Mutating a minibinder against ribonuclease VapC

The target was the bacterial ribonuclease VapC.

Target sequence: MNKRILVDTSIWVEYFNRPESEYAQRLAEFLEMEAVCVTGIILAELLQGAKTDAEFELLRKNLKVLPLLKESEKTWEKVGKLSFELQRKGTVIPLTDCLIAVLAQENNCQVFTLHNHFTHVPQLEII

Starting binder sequence: MSKFSKLYKEVIRFLRYLSKDDARKLAEYIKKNAYDPIVLAMIAFYLVFLARNGNPNAEELIRAFLE

Predicted starting complex, target first:
């Protein structure tokens, strides 16, 4: 089993809106295990969704305790390649999701998400 | 389950019925007892839920928690 879990924005939104749901409870368990990581794009999406300055600051301070997966120039090349190859197979995935998938691959992370389209990405464990 | 999970559950139980007078005391309790940054973050994420669901005391607790 891979050591870290990259949790995409769909699961985080579930946690903030319905913390008693099964998906949210699984996220809480993964947080307790110190297994959760984030990406810059996920951080930006969560901060963009803040409803007040106080909420924004609370999220900013506390999301930074999670490991941040960083992209490199090679990451962006892989993102372009993944998107290109999937498109030729008839699958269009948002570029931001391709970035999440590539970062998960680079870091041997499992992906925890509500989006089915990640299943089209080769060598990616979806939970 | 870890002992940190127990603290998280205790805090969440109090947060559901949070009053204005309790906000400062709860923030001090959390700071005194939650030394693990992950537990603090989990409590913070639950506060986002409370604020978004209209708990009038959630903003006060958030401010107390942020210092």
């Amino acid at each position: 089993m891979n050591k870290r879990i990259l949790v995409d924005t769909s699961i985080w939104v579930e946690y903030f809106n319905r913390p008693e749901s099964e998906y949210a409870q699984r996220l809480a368990e993964f947080l307790e295990m110190e297994a959760v990581c984030v990406t810059g794009i996920i951080l930006a999406e969560l901060l963009q969704g803040a409803k007040t300055d106080a909420e924004f600051e609370l999220l900013r301070k506390n999301l930074k305790v999670l490991p941040l997966l960083k992209e490199s120039e090679k990451t962006w090349e892989k993102v372009g390649k993944l998107s290109f190859e999937l498109q030729r197979k008839g699958t269009v995935i948002p570029l931001t999701d391709c970035l999440i998938a590539v970062l998960a691959q680079e870091n041997n992370c499992q992906v925890f998400t509500l989006h089915n389209h990640f299943t089209h990405v080769p060598q990616l464990e979806i939970i | 389950m870890s002992k940190f999970s127990k603290l998280y559950k205790e805090v969440i139980r109090f947060l559901r019925y949070l009053s204005k007078d309790d906000a400062r005391k709860l923030a001090e309790y959390i700071k005194k007892n939650a030394y693990d940054p992950i537990v603090l973050a989990m409590i913070a994420f639950y506060l986002v839920f409370l604020a978004r669901n209209g708990n009038p005391n959630a903003e006060e607790l958030i401010r107390a928690f942020l210092e």

All structures and binding outcomes described here are computational predictions, and none was measured.

The first variant combined N53M and L66F in the starting binder. N53, in helix 3, grazed target F16 and N17, while L66, in helix 4, packed against target E57, L58 and K61. The pair was predicted to weaken binding, so the starting design remained the current lead. M53 made no stable contact, and F66 lost E57. The ring may have fitted less well than leucine, but either mutation could have been responsible.

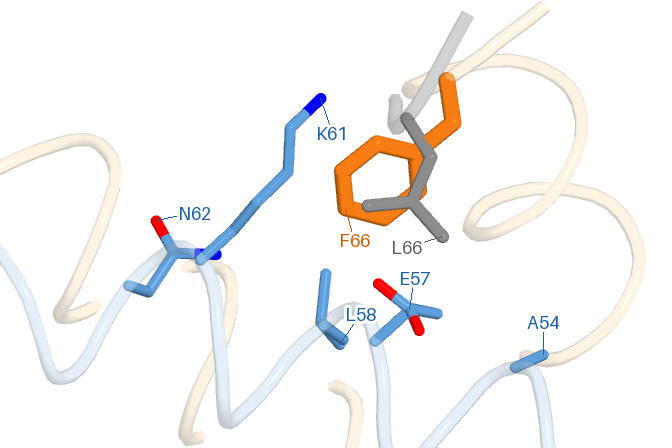
L66F beside target A54, E57, L58, K61 and N62, with the old side chain gray, the new one orange and target residues blue. The close-ups each come from a single predicted structure, whose polar contacts are dashed; the text follows the consensus of the predictions, so the two can differ.

F49I changed a helix 3 residue that lay against target F16, N17 and P19. Predicted affinity increased, and this variant became the current lead. I49 packed on target Y15, F16 and P19, and binder N53 gained a hydrogen bond to the F16 backbone. The smaller, branched side chain probably suited this largely hydrophobic patch, enough to offset the loss of contacts from binder Y8, R16 and Y46 to target Y15, E20 and P19, respectively.

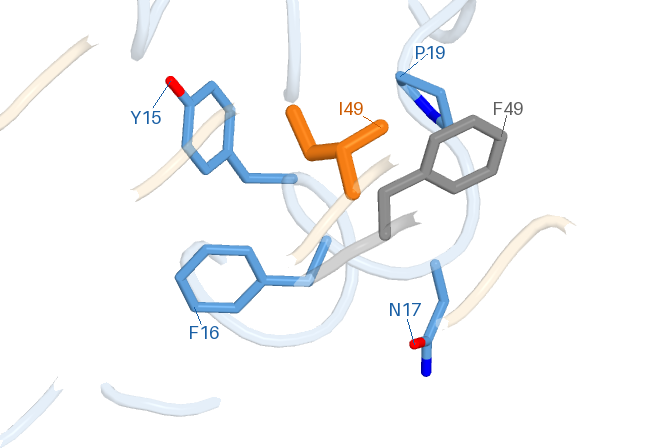
F49I with target Y15, F16, N17 and P19.

Y8K altered a helix 1 residue that no longer touched the target consistently. It was predicted to boost binding and was carried forward. K8 made no stable contact either, so the contacts did not explain the gain.

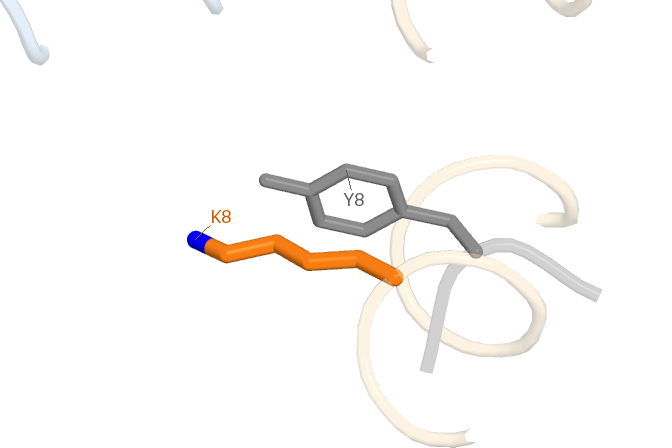
Y8K, with the old binder overlaid on the new pose and no target residue close enough to draw.

N53Q and F65L were introduced together. N53 was hydrogen-bonded to the backbone of target F16, and F65, in helix 4, rested on target L58. The variant ranked better in predicted binding, and both mutations joined the current lead. Q53 only brushed target P19, while L65 still packed on L58. Binder R52 moved off target F16, packed against E55 and formed a hydrogen bond to the G49 backbone. This repositioning may have helped, although neither mutation could be credited alone.

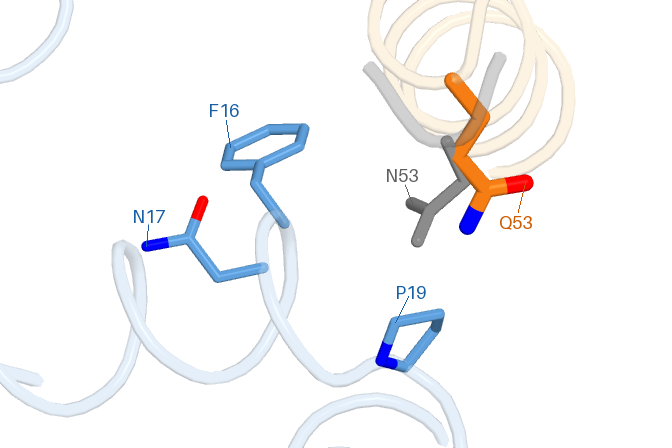
N53Q with target F16, N17 and P19.

K6L and L7Q changed neighboring helix 1 residues, neither in steady contact with the target. Predicted affinity decreased, and the pair was dropped. The new side chains also stayed clear of the target, suggesting an indirect effect.

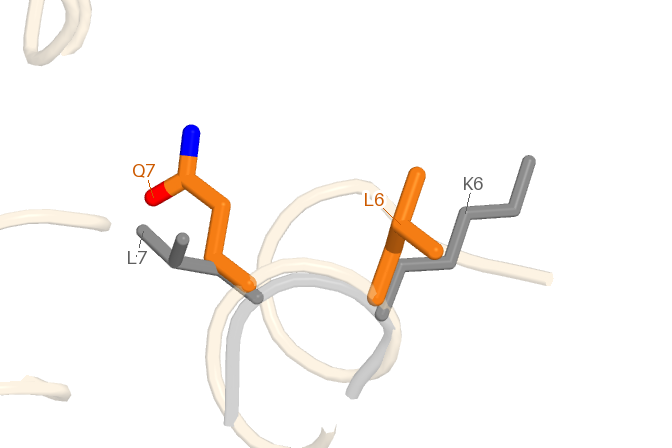
K6L and L7Q, with no target residue close enough to draw.

The next variant paired M42K with I62L. M42, in helix 3, packed on target A28, L31 and E32, and I62, in helix 4, on target A54 and L58. Together the mutations were predicted to weaken binding sharply and were not kept. K42 formed a salt bridge with E32 but lost A28, L62 lost A54, and binder I38 no longer reached target L31. The new charge pair apparently could not make up for poorer hydrophobic packing, though the two mutations' shares were unresolved.

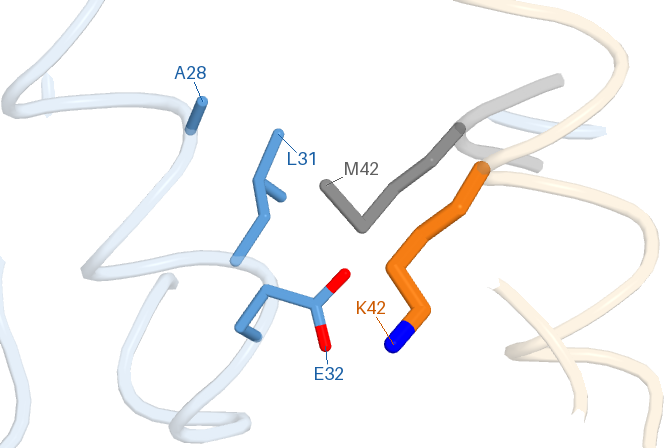
M42K with target A28, L31 and E32.

L7Q was then made alone, at a position with no steady target contact. It was predicted to diminish binding and was discarded. Q7 also made no contact. The leucine may have supported the binder's own fold, and its loss could account for the earlier K6L/L7Q result.

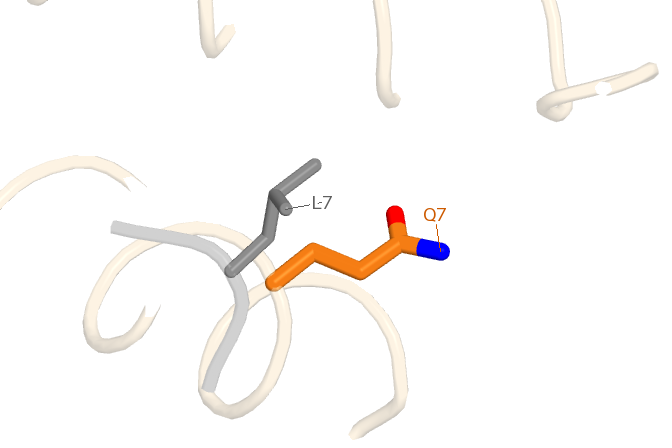
L7Q, with no target residue near enough to show.

L47T replaced a helix 3 leucine that had no stable target contact in the current lead. Predicted affinity was essentially unchanged, and the mutation was not adopted. T47 likewise stayed off the target, consistent with a position that mattered little to the interface.

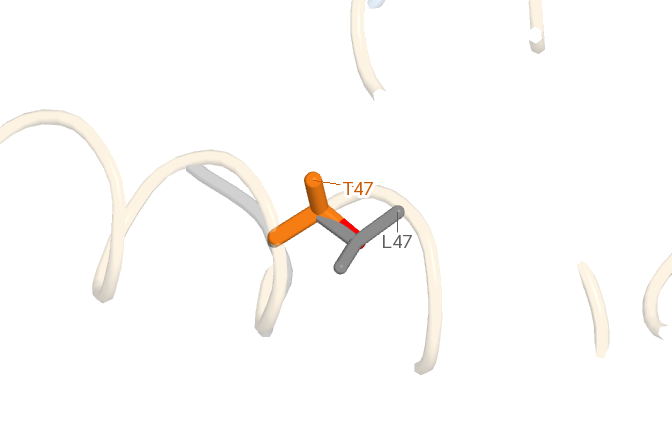
L47T, with no target residue within drawing range.

F4R changed a helix 1 residue that packed against target E32. The variant ranked worse in predicted binding and was set aside. R4 formed a salt bridge with target E34 and a hydrogen bond to the E32 backbone. However, binder S2 lost its hydrogen bond to E32, and binder I38 lost target L31. The added polar contacts, which must compete with water, probably did not repay those losses.

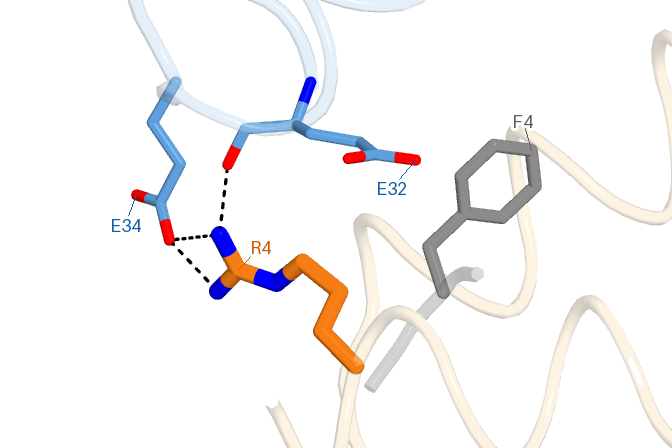
F4R with target E32 and E34, the old binder overlaid on the new pose.

M42E placed an acid where methionine packed on target A28, L31 and E32. Predicted affinity fell, leaving the current lead in place. E42 retained L31 and E32 and gained a hydrogen bond to the E32 backbone, but lost A28, while binder I38 again lost L31. Both charges had now given up the same packing, suggesting that this site preferred an uncharged, hydrophobic side chain.

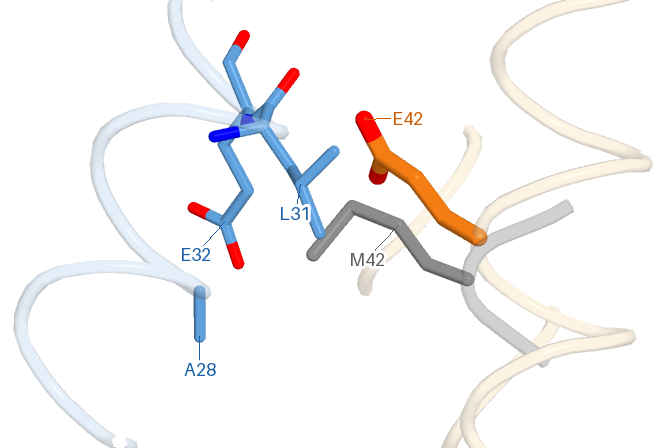
M42E with target A28, L31 and E32.

L7Q was next combined with V48I. L7 lay off the interface, whereas V48, in helix 3, packed on target F16, E55 and L59. The combination was predicted to weaken binding and was dropped. I48 added a contact with target L58, but binder R52 lost its hydrogen bond to G49 and its packing on E55. Because L7Q was unfavorable alone, the effect of V48I remained uncertain.

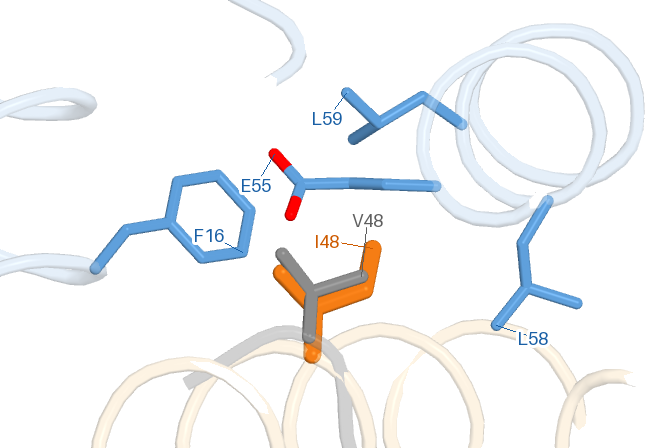
V48I with target F16, E55, L58 and L59.

A44F enlarged a helix 3 residue that sat against target L58 and N62. Predicted affinity decreased steeply, and alanine was retained. F44 touched the same residues, but packing was lost between binder I38, V48 and R52 and target L31, L59 and E55, respectively. The ring was probably too bulky and shifted the helix out of its close fit.

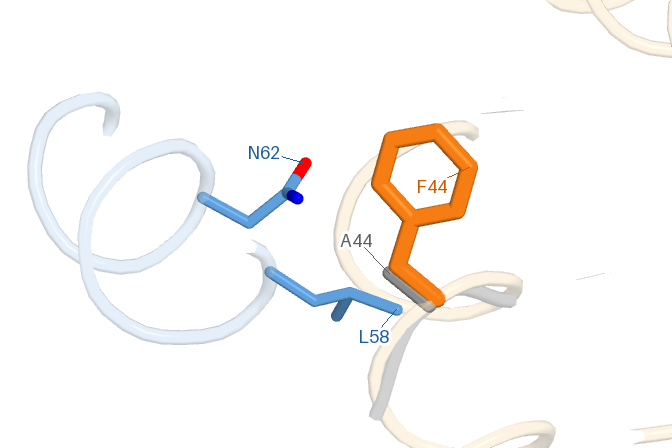
A44F with target L58 and N62.

R52S and L66M were made together. R52, in helix 3, formed a salt bridge with target E55, packed on K51 and E55, and was hydrogen-bonded to the G49 backbone. L66 packed on target A54, E57, L58 and K61. The variant ranked far worse in predicted binding and was rejected. It gave no reliable bound structure, so new contacts could not be assigned. Losing arginine's reach and charge was a plausible cause, but L66M may have contributed.

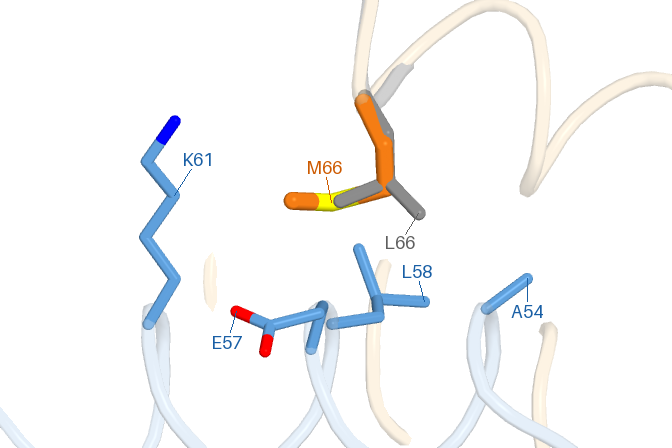
L66M with target A54, E57, L58 and K61.

A41H changed a helix 3 alanine that packed on target N62. It was predicted to diminish binding greatly and was not kept. H41 gained a hydrogen bond to N62 and packing on target V65, while binder I38 lost target L31. As at position 44, a ring probably crowded a closely fitted site, despite adding contacts.

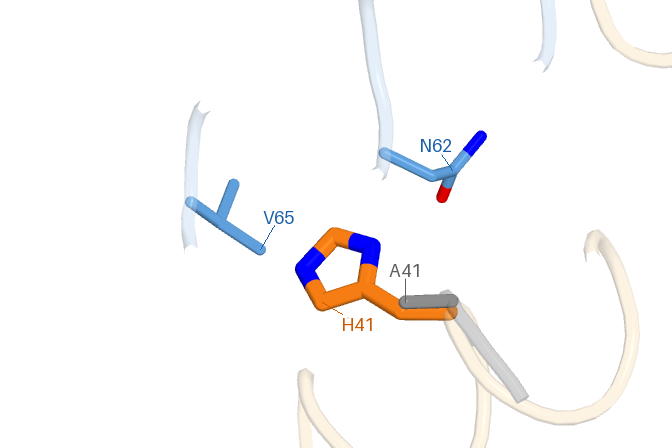
A41H with target N62 and V65.

L66Y replaced the leucine that spanned target A54, E57, L58 and K61. Predicted affinity decreased, and the current lead stood. Y66 touched only E57, and binder R52 lost its packing on target E55. Taken with the earlier L66F variant, this suggested that aromatic rings fitted this surface less well than leucine.

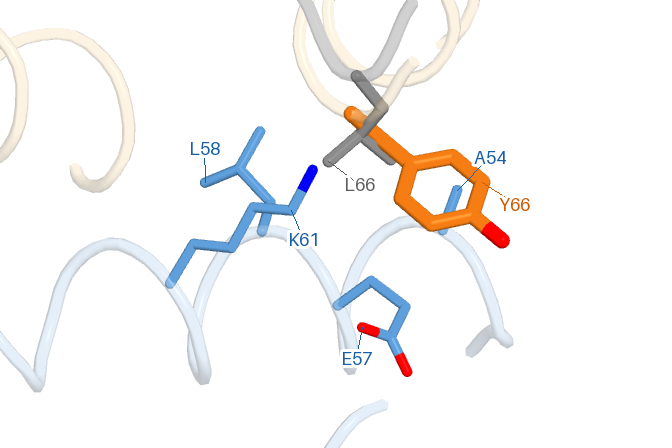
L66Y with target A54, E57, L58 and K61.

K6L in helix 1 was combined with P56K in helix 4, neither position having a steady target contact. Predicted binding stayed about the same, and the pair was not adopted. Both new residues remained off the interface, and the result again pointed to L7Q as the liability in K6L/L7Q.

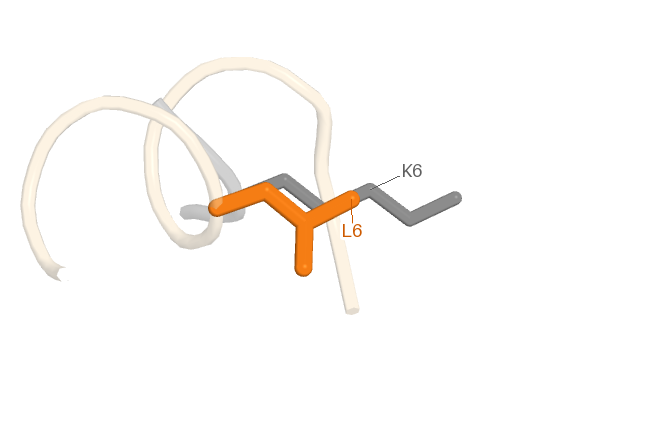
K6L, with no target residue close enough to draw.

The best design overall carried Y8K, F49I, N53Q and F65L. It ranked far better than the starting binder in predicted binding, and its interface was modelled with confidence.

Final binder sequence: MSKFSKLKKEVIRFLRYLSKDDARKLAEYIKKNAYDPIVLAMIAFYLVILARQGNPNAEELIRALLE

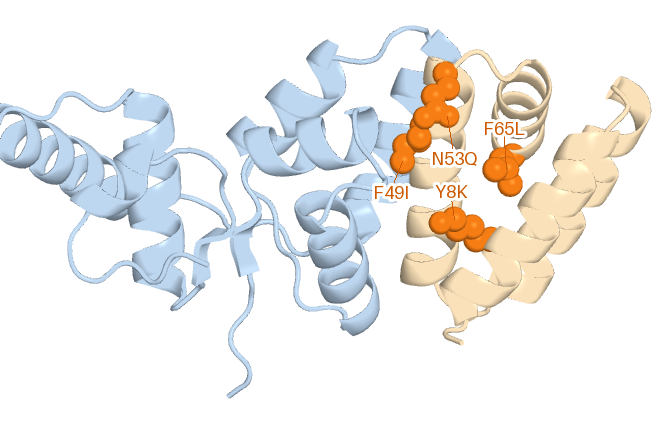
The final complex, with the target pale blue, the binder pale orange and side chains that differ from the start as orange spheres.

For this target, the predictions favored a closely fitted hydrophobic face on binder helix 3. F45, which was never mutated, lay at its center against target W12, Y15, F16, L59, N62 and L63, with P37, I38 and V48 packing nearby. Positions 41 and 44 favored small alanines against target N62, position 42 methionine against A28, L31 and E32, and position 49 isoleucine over phenylalanine against Y15, F16 and P19. In helix 4, aliphatic I62, L65 and L66 covered target L58. At the edges, the preferred design kept F4 against target E32 and a long, positive R52 paired with target E55, although the arginine's role was not isolated.

The predictions argued against rings at binder positions 41, 44 and 66, charges at 42, and glutamine in place of L7. An added salt bridge or hydrogen bond was generally a poor trade when it cost existing hydrophobic packing.